# Nanobody mutations against a Lachnospiraceae isoleucine patch protein

A phenylalanine on a β-strand, with a histidine beside it, marked the site on the target, a Lachnospiraceae carbonic anhydrase or acetyltransferase of the isoleucine patch superfamily. All structures and binding changes were computed, and none was measured experimentally.

Target sequence: MREPVIDKKAYIAKSADVCGDVTIGPMCSVWNHATIRGDRDSITIGEGSNIQDNAVVHEEKGLPVTIGKYVTVGHSAIVHGSFVDDYTLIGMHATIMNGCHIGKNCIIGAGALVTENTVIPDDSLVLGMPAKVVKKVSDEQKAHFKENAMRYVQEAMELLED

Starting nanobody: EVQLVESGGGLVQPGGSLRLSCAASGSISSIQFMAWYRQAPGKGRELVAGIWIKGHAIYADSVKGRFTISRDNAKNTLYLQMNSLRPEDTAVYYCAFAPPNRRAPRLYKYWGQGTLVTVSS

Computed backbone of the complex, before any changes:
Amino acid sequence: MREPVIDKKAYIAKSADVCGDVTIGPMCSVWNHATIRGDRDSITIGEGSNIQDNAVVHEEKGLPVTIGKYVTVGHSAIVHGSFVDDYTLIGMHATIMNGCHIGKNCIIGAGALVTENTVIPDDSLVLGMPAKVVKKVSDEQKAHFKENAMRYVQEAMELLED
Amino acid sequence: EVQLVESGGGLVQPGGSLRLSCAASGSISSIQFMAWYRQAPGKGRELVAGIWIKGHAIYADSVKGRFTISRDNAKNTLYLQMNSLRPEDTAVYYCAFAPPNRRAPRLYKYWGQGTLVTVSS
Repeated sequence: MREPVIDKKAYIAKSADVCGDVTIGPMCSVWNHATIRGDRDSITIGEGSNIQDNAVVHEEKGLPVTIGKYVTVGHSAIVHGSFVDDYTLIGMHATIMNGCHIGKNCIIGAGALVTENTVIPDDSLVLGMPAKVVKKVSDEQKAHFKENAMRYVQEAMELLED
Repeated sequence: EVQLVESGGGLVQPGGSLRLSCAASGSISSIQFMAWYRQAPGKGRELVAGIWIKGHAIYADSVKGRFTISRDNAKNTLYLQMNSLRPEDTAVYYCAFAPPNRRAPRLYKYWGQGTLVTVSS
């Protein structure tokens, strides 16, 4: 199993389990009891993204996980074998199944189930089980969740200074 | 440096077919995901189809069953076979490649100039 490549300016909580072919960019944070396991393919997590408590990021052979910049993966969320574009929020306890492509600036609602091979356009608010696009994300929502991601960046940087 | 050049666009009647090509030039050591996007006048760019390096393909709901994405491993070329074309498929079509994420992971880095597809009587 390959060793993870983790930027020096990324915070990894002691109780997180990061193993295998995983690349984590600068200003990322991986929180308590999160599991990021790159043992069947690869996982790439872009600058400023946060993987919150108990979240799971795992892939499938031929379906690597690619997470863009300033993405939030909420508490207990699952991102499996999928592509998540910049500034998207994956709500707590949401599940993203294999082969999904989630566009930029999306909000995947808490508890939503995004079923296999689903394409979610940019700027989509997505709710339910199975998940459906219900409307466009407003500019106010985009600003709010971008600010939220930046708070995680600030907290990670403070913890690394210790 | 990678450069992407699309071709195969044109004017076609409803119900017709077109095959788009995207040739990559330059040195490509690995690519994780390749995609076709389109942009209709006055609208944002939208994903039409994508394919992971090992061949798993996905499609926007609006094109499922009509469009097929594929690649030629030997030529580093991405294709989009478009069948049963409709006037609402009229758009500029772009290819985009997600390059390897080594030290500074990022998504799509390379975009083509686009090729116009017009579906009209």

Numbering ran sequentially along each chain, without an antibody scheme. Initially, binder Phe33 in CDR1, the first binding loop, lay against target Phe83 and His101. CDR2 covered the target loops around Leu63 and Asn117, while CDR3 reached target Thr44, Thr66 and Phe83. Each round mutated the baseline, meaning the best binder design so far, and was compared with it.

1. Lys54Ser and Lys109Arg increased predicted affinity and entered the baseline. Binder Lys54 had simply rested against target Gly62, whereas serine also hydrogen-bonded to its backbone. Binder Arg109, like the lysine, made no stable contact, and binder Pro105 gained one with target Thr23. A short hydroxyl side chain plausibly suited the accessible backbone at a glycine, although neither mutation was tested alone.

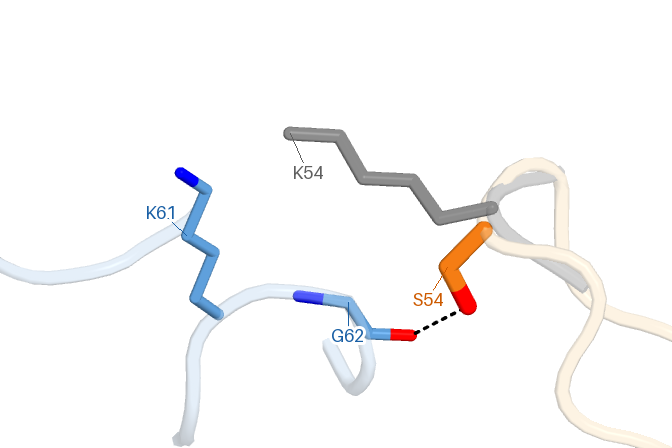
Lys54Ser is shown near target Lys61 and Gly62, with the old side chain gray, the new one orange and target residues blue. Dashes in these pictures mark polar contacts in a single prediction; some don't hold up in repeat predictions, and the text doesn't count them.

2. With Ile58Met, Tyr59Leu and Arg102Gln, computed binding went down sharply, and the baseline was kept. Binder Ile58 had contacted target His101, Asn117 and Val119, the last also grazed by binder Tyr59. Binder Arg102, though near the like-charged target Arg2, had formed a salt bridge with target Asp21 and a hydrogen bond with Thr23. The variant could not be placed reliably, so loss of that bridge was only one possible cause.

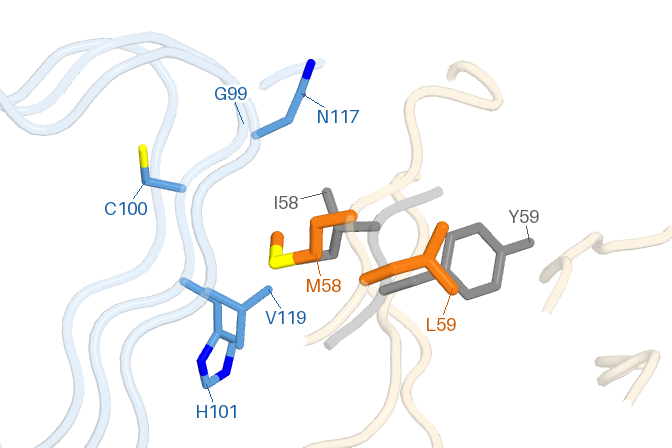
Ile58Met and Tyr59Leu are shown with target His101, Asn117 and Val119.

3. Trp52Glu, His56Ser and Tyr108Ala gave far lower predicted affinity and were discarded. Binder Trp52 had covered target Leu63, Pro64 and Gly99, while binder His56 touched target Leu63 and hydrogen-bonded to Asn117. Binder Tyr108 had no persistent contact in the baseline. No dependable complex emerged, but a carboxylate probably made a poor substitute for a broad ring on this nonpolar patch.

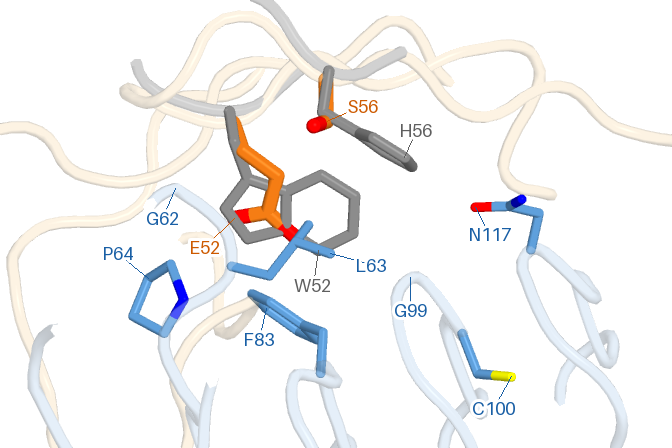
Trp52Glu and His56Ser are overlaid on the baseline pose near target Leu63, Pro64 and Asn117.

4. After Ser54Thr, Arg102Met and Leu107Trp, predicted affinity decreased steeply, leaving the baseline unchanged. Methionine could not keep the salt bridge to target Asp21, and threonine added a branch beside target Gly62. Tryptophan may have been too large where binder Leu107 had fitted against target Thr66, Gly68, Phe83 and Asp85. The modelled arrangement was too uncertain to distinguish these explanations.

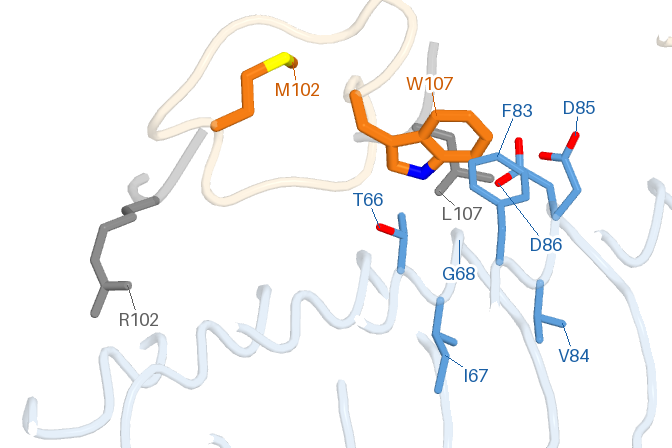
Leu107Trp and Arg102Met are shown with target Thr66, Gly68, Phe83 and Asp85.

5. His56Phe, Ile58Leu and Pro105Thr lowered computed binding greatly and were not retained. Phenylalanine lacked the ring nitrogens needed to hydrogen-bond to target Asn117, and leucine moved the branch point beside target Val119. Replacing binder Pro105, which had lain on target Thr23, Gly25 and Thr44, might have loosened CDR3. The new contacts remained unresolved.

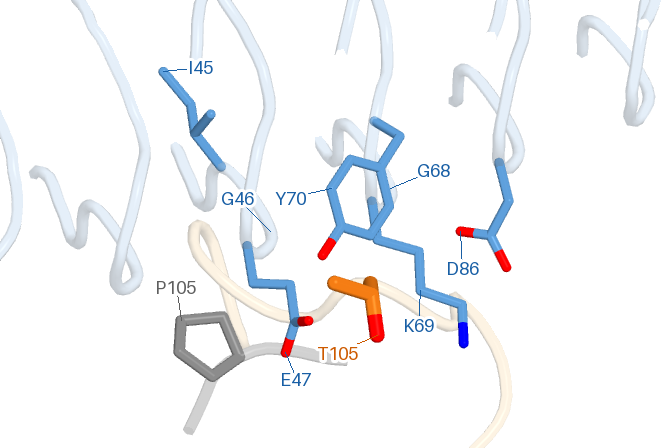
Pro105Thr is overlaid on the baseline pose near target Ile45, Gly46 and Glu47.

6. For Ile58Leu, Tyr59Phe and Leu107Phe, predicted affinity was much lower, so the baseline stood. The mutations preserved hydrophobicity but altered shape near target Val119 and Phe83, and removed a hydroxyl from the peripheral binder Tyr59. Poorer steric fit was a reasonable inference, though there was no trustworthy model of the complex to confirm it.

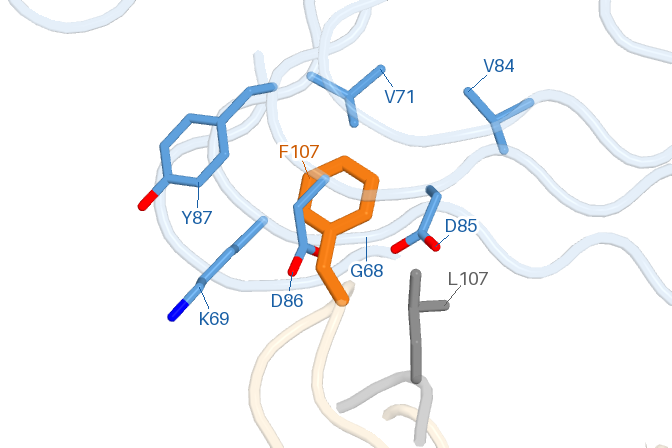
Leu107Phe is overlaid on the baseline pose near target Gly68, Val84 and Asp85.

7. Gln32Leu, Ser54Asp and Pro105Gly caused a large decrease in predicted affinity and were dropped. Binder Gln32 had only brushed target Ser42 and Pro64. Aspartate could not donate a hydrogen bond as serine might at target Gly62, and glycine removed the rigid ring that had met target Thr23 and Thr44. Either could have mattered, but the binder's position was uncertain.

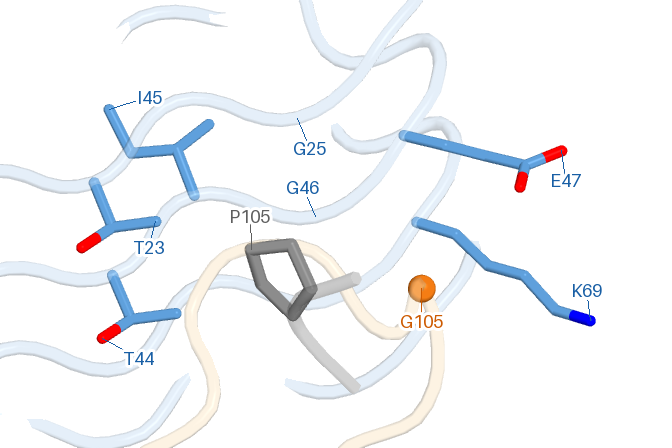
Pro105Gly is overlaid on the baseline pose near target Thr23, Gly25 and Thr44.

8. When Ile58Leu, Pro105Leu and Leu107Pro were combined, computed binding went far down, and none was kept. Shifting the proline may have reshaped the stretch of CDR3 that had spanned target Thr44, Thr66 and Phe83, although no clear binding geometry was obtained. Ile58Leu, shared with rounds 5 and 6, was also suspect but had not been isolated.

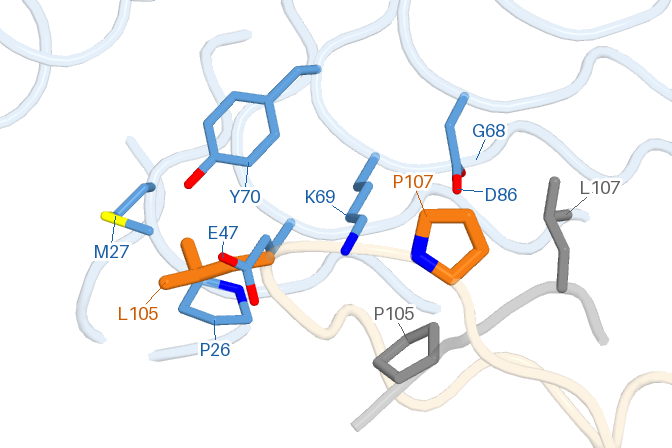
Pro105Leu and Leu107Pro are overlaid on the baseline pose near target Pro26, Gly68 and Tyr70.

9. Gln32Leu, Ser54Leu and Arg102Lys left predicted affinity far below the baseline and were rejected. Leucine at binder position 54 had no hydroxyl for target Gly62. Lysine kept the positive charge but lacked the forked guanidinium group that can serve partners such as target Asp21 and Thr23 together. Without a reliable placement, the cause remained open.

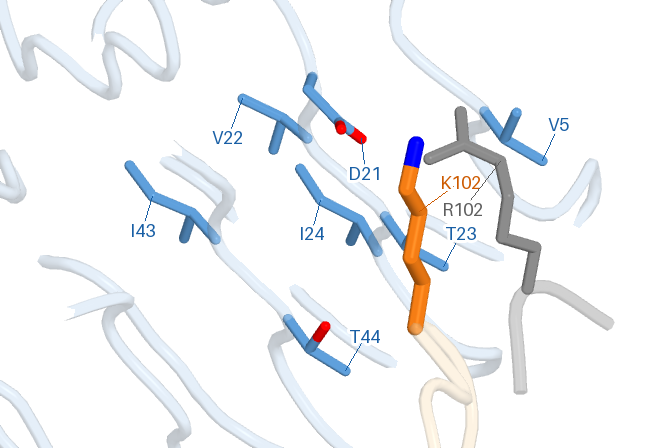
Arg102Lys is overlaid on the baseline pose near target Val5, Asp21 and Thr23.

10. With Pro100Arg, Asn101Asp and Ala104Leu, computed binding went up sharply, and this variant became the baseline. Binder Pro100 had made no lasting contact, but arginine formed a salt bridge with target Asp21, leaned on Ser42 and hydrogen-bonded to Thr44, despite the nearby target Arg2. Binder Asp101 and Leu104 had no stable partners. Binder Gln32 gained contacts with target Pro64 and Thr66, and binder Arg102 with target Arg2. Both the new contacts and an altered loop shape could have contributed.

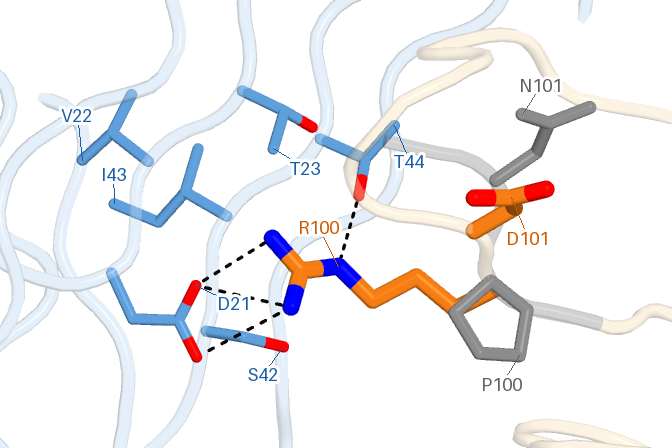
Pro100Arg and Asn101Asp are shown with target Asp21, Ser42 and Thr44.

11. Ile58Val, Pro99Ile and Arg103Ala gave higher predicted affinity and were carried forward. Binder Val58 kept target Asn117 and Val119 but no longer reached His101, which now hydrogen-bonded to binder Tyr37. Binder Ile99 made no consistent contact, and binder Ala103 only skimmed target Val5. Binder Trp52 gained target Ser82 and binder Ala98 gained target Phe83, while the previous round's hydrogen bonds to target Thr44 and Thr66 disappeared. The interface appeared to have resettled, with no single mutation clearly responsible.

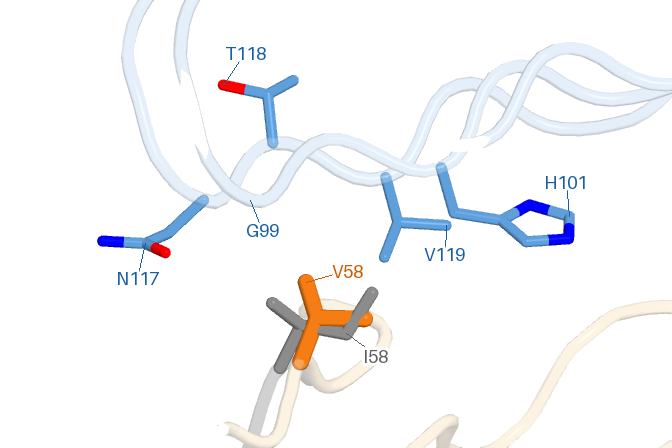
Ile58Val is shown with target His101, Asn117 and Val119.

12. Val58Ala and Ala103Gly decreased predicted affinity and were not adopted. Binder Ala58 still touched target Asn117 but fell short of Val119, suggesting that a methyl group was too small there. Binder Gly103 lost the marginal contact with target Val5 and may also have made CDR3 more flexible.

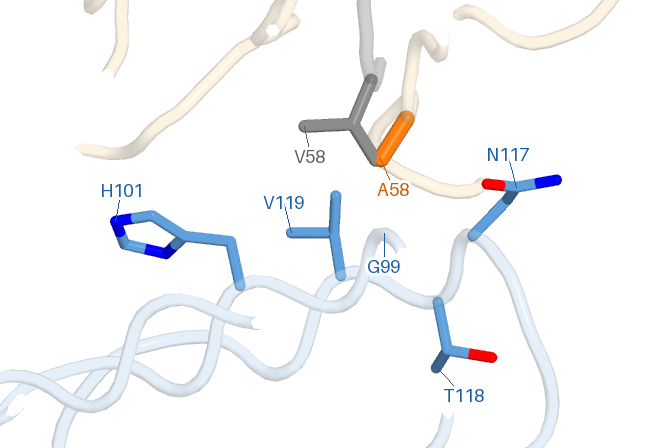
Val58Ala is shown with target His101, Asn117 and Val119.

13. After Gln32Leu, Ile53Gly and Arg100Val, predicted affinity was about the same, and the baseline remained. Binder position 32 traded a hydrogen bond to target Ser42 for packing against Thr44 and Thr66, while binder position 53 stayed unengaged. Binder Val100 retained contact with target Thr23 and Thr44, losing both the attraction to Asp21 and the repulsion from Arg2. These effects may have offset one another.

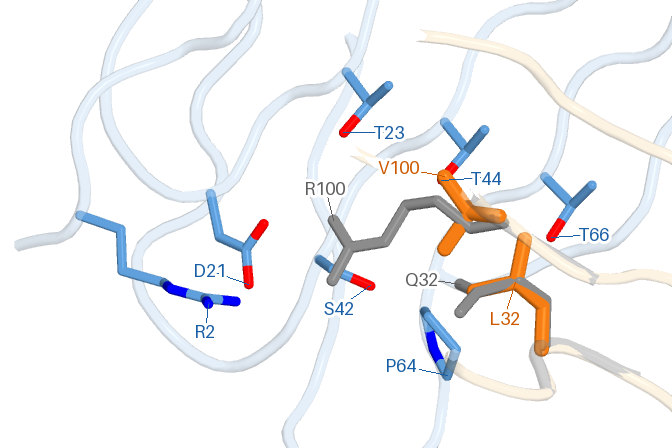
Arg100Val and Gln32Leu are shown with target Arg2, Asp21, Thr44 and Thr66.

14. Gln32Leu, Phe33His and Ile53Ser left computed binding essentially unchanged and were not kept. Binder His33 still lay against target Phe83 and hydrogen-bonded to His101, where phenylalanine had only packed, so either ring seemed acceptable. Binder Leu32 again met target Thr44 and Thr66, binder Ser53 found no partner, and binder Ala98 lost touch with target Phe83.

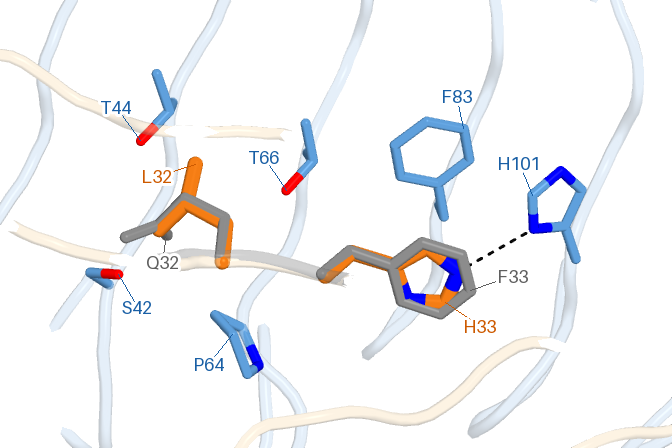
Gln32Leu and Phe33His are shown with target Thr44, Thr66, Phe83 and His101.

15. For Gln32Leu, Trp52Asp and Val58Phe, predicted affinity was far lower, and the baseline held. The complex was poorly defined, but Gln32Leu had been tolerated in rounds 13 and 14, pointing to the other mutations. As in round 3, an acid replaced the ring covering target Leu63 and Pro64, while phenylalanine may have crowded target Asn117 and Val119.

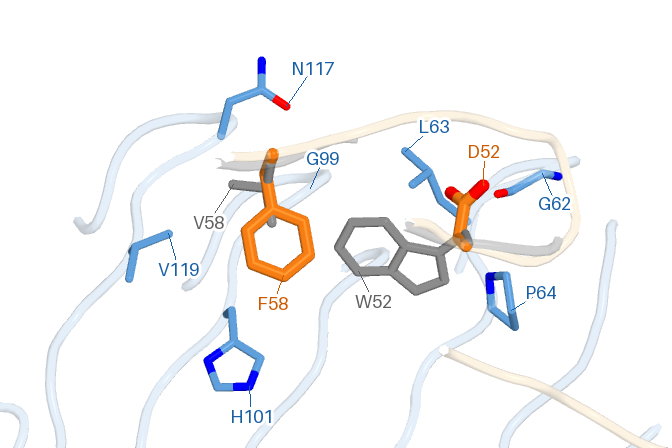
Trp52Asp and Val58Phe are overlaid on the baseline pose near target Leu63, Pro64 and Val119.

16. Val58Ile, Arg100Val and Leu104Ala made little difference to predicted affinity and did not displace the baseline. Binder Ile58 regained target His101, binder Val100 again rested on target Thr23 and Thr44, and binder position 104 still only grazed target Asp7. This suggested that neither Ile58Val nor the charge of binder Arg100 alone explained the earlier gains.

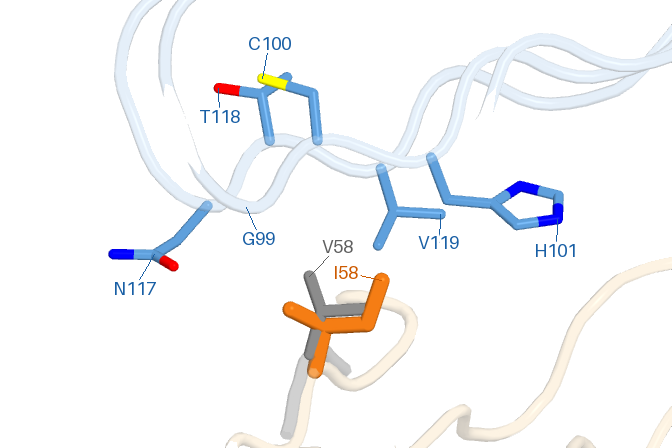
Val58Ile is shown with target His101, Asn117 and Val119.

The best design came from round 11, with a confidently modelled interface and far higher predicted affinity than the start. It carried Lys54Ser, Ile58Val, Pro99Ile, Pro100Arg, Asn101Asp, Arg103Ala, Ala104Leu and Lys109Arg.

Final nanobody: EVQLVESGGGLVQPGGSLRLSCAASGSISSIQFMAWYRQAPGKGRELVAGIWISGHAVYADSVKGRFTISRDNAKNTLYLQMNSLRPEDTAVYYCAFAIRDRALPRLYRYWGQGTLVTVSS

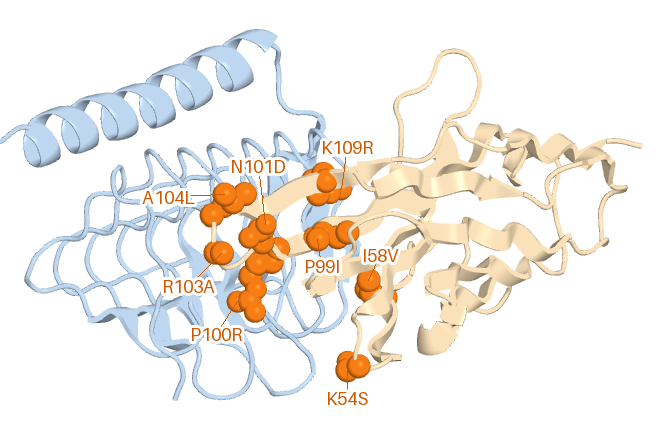
The final complex is shown with the target pale blue, the binder pale orange and side chains differing from the start as orange spheres.

Although mutations were always grouped, the predictions favored a consistent core. It had phenylalanine or histidine at binder position 33 against target Phe83 and His101, supported by binder framework residues Tyr37 and Leu47. In CDR2, they favored binder Trp52 over target Leu63 and Pro64, a small hydroxyl side chain at 54 for target Gly62, histidine at 56 for target Asn117, and β-branched valine or isoleucine at 58 against target Val119.

In the favored CDR3, binder Arg102, Arg106 and Arg109 paired with target Asp21, Asp7 and Asp85, respectively, while binder Pro105 and Leu107 supplied nonpolar contact. Binder position 100 accepted arginine or valine, and positions 32, 53 and 104 also tolerated change. The predictions disfavored combinations that put an acid at binder position 52, made 58 very small, bulky or differently branched, or replaced binder Ser54, His56, Arg102, Pro105 or Leu107.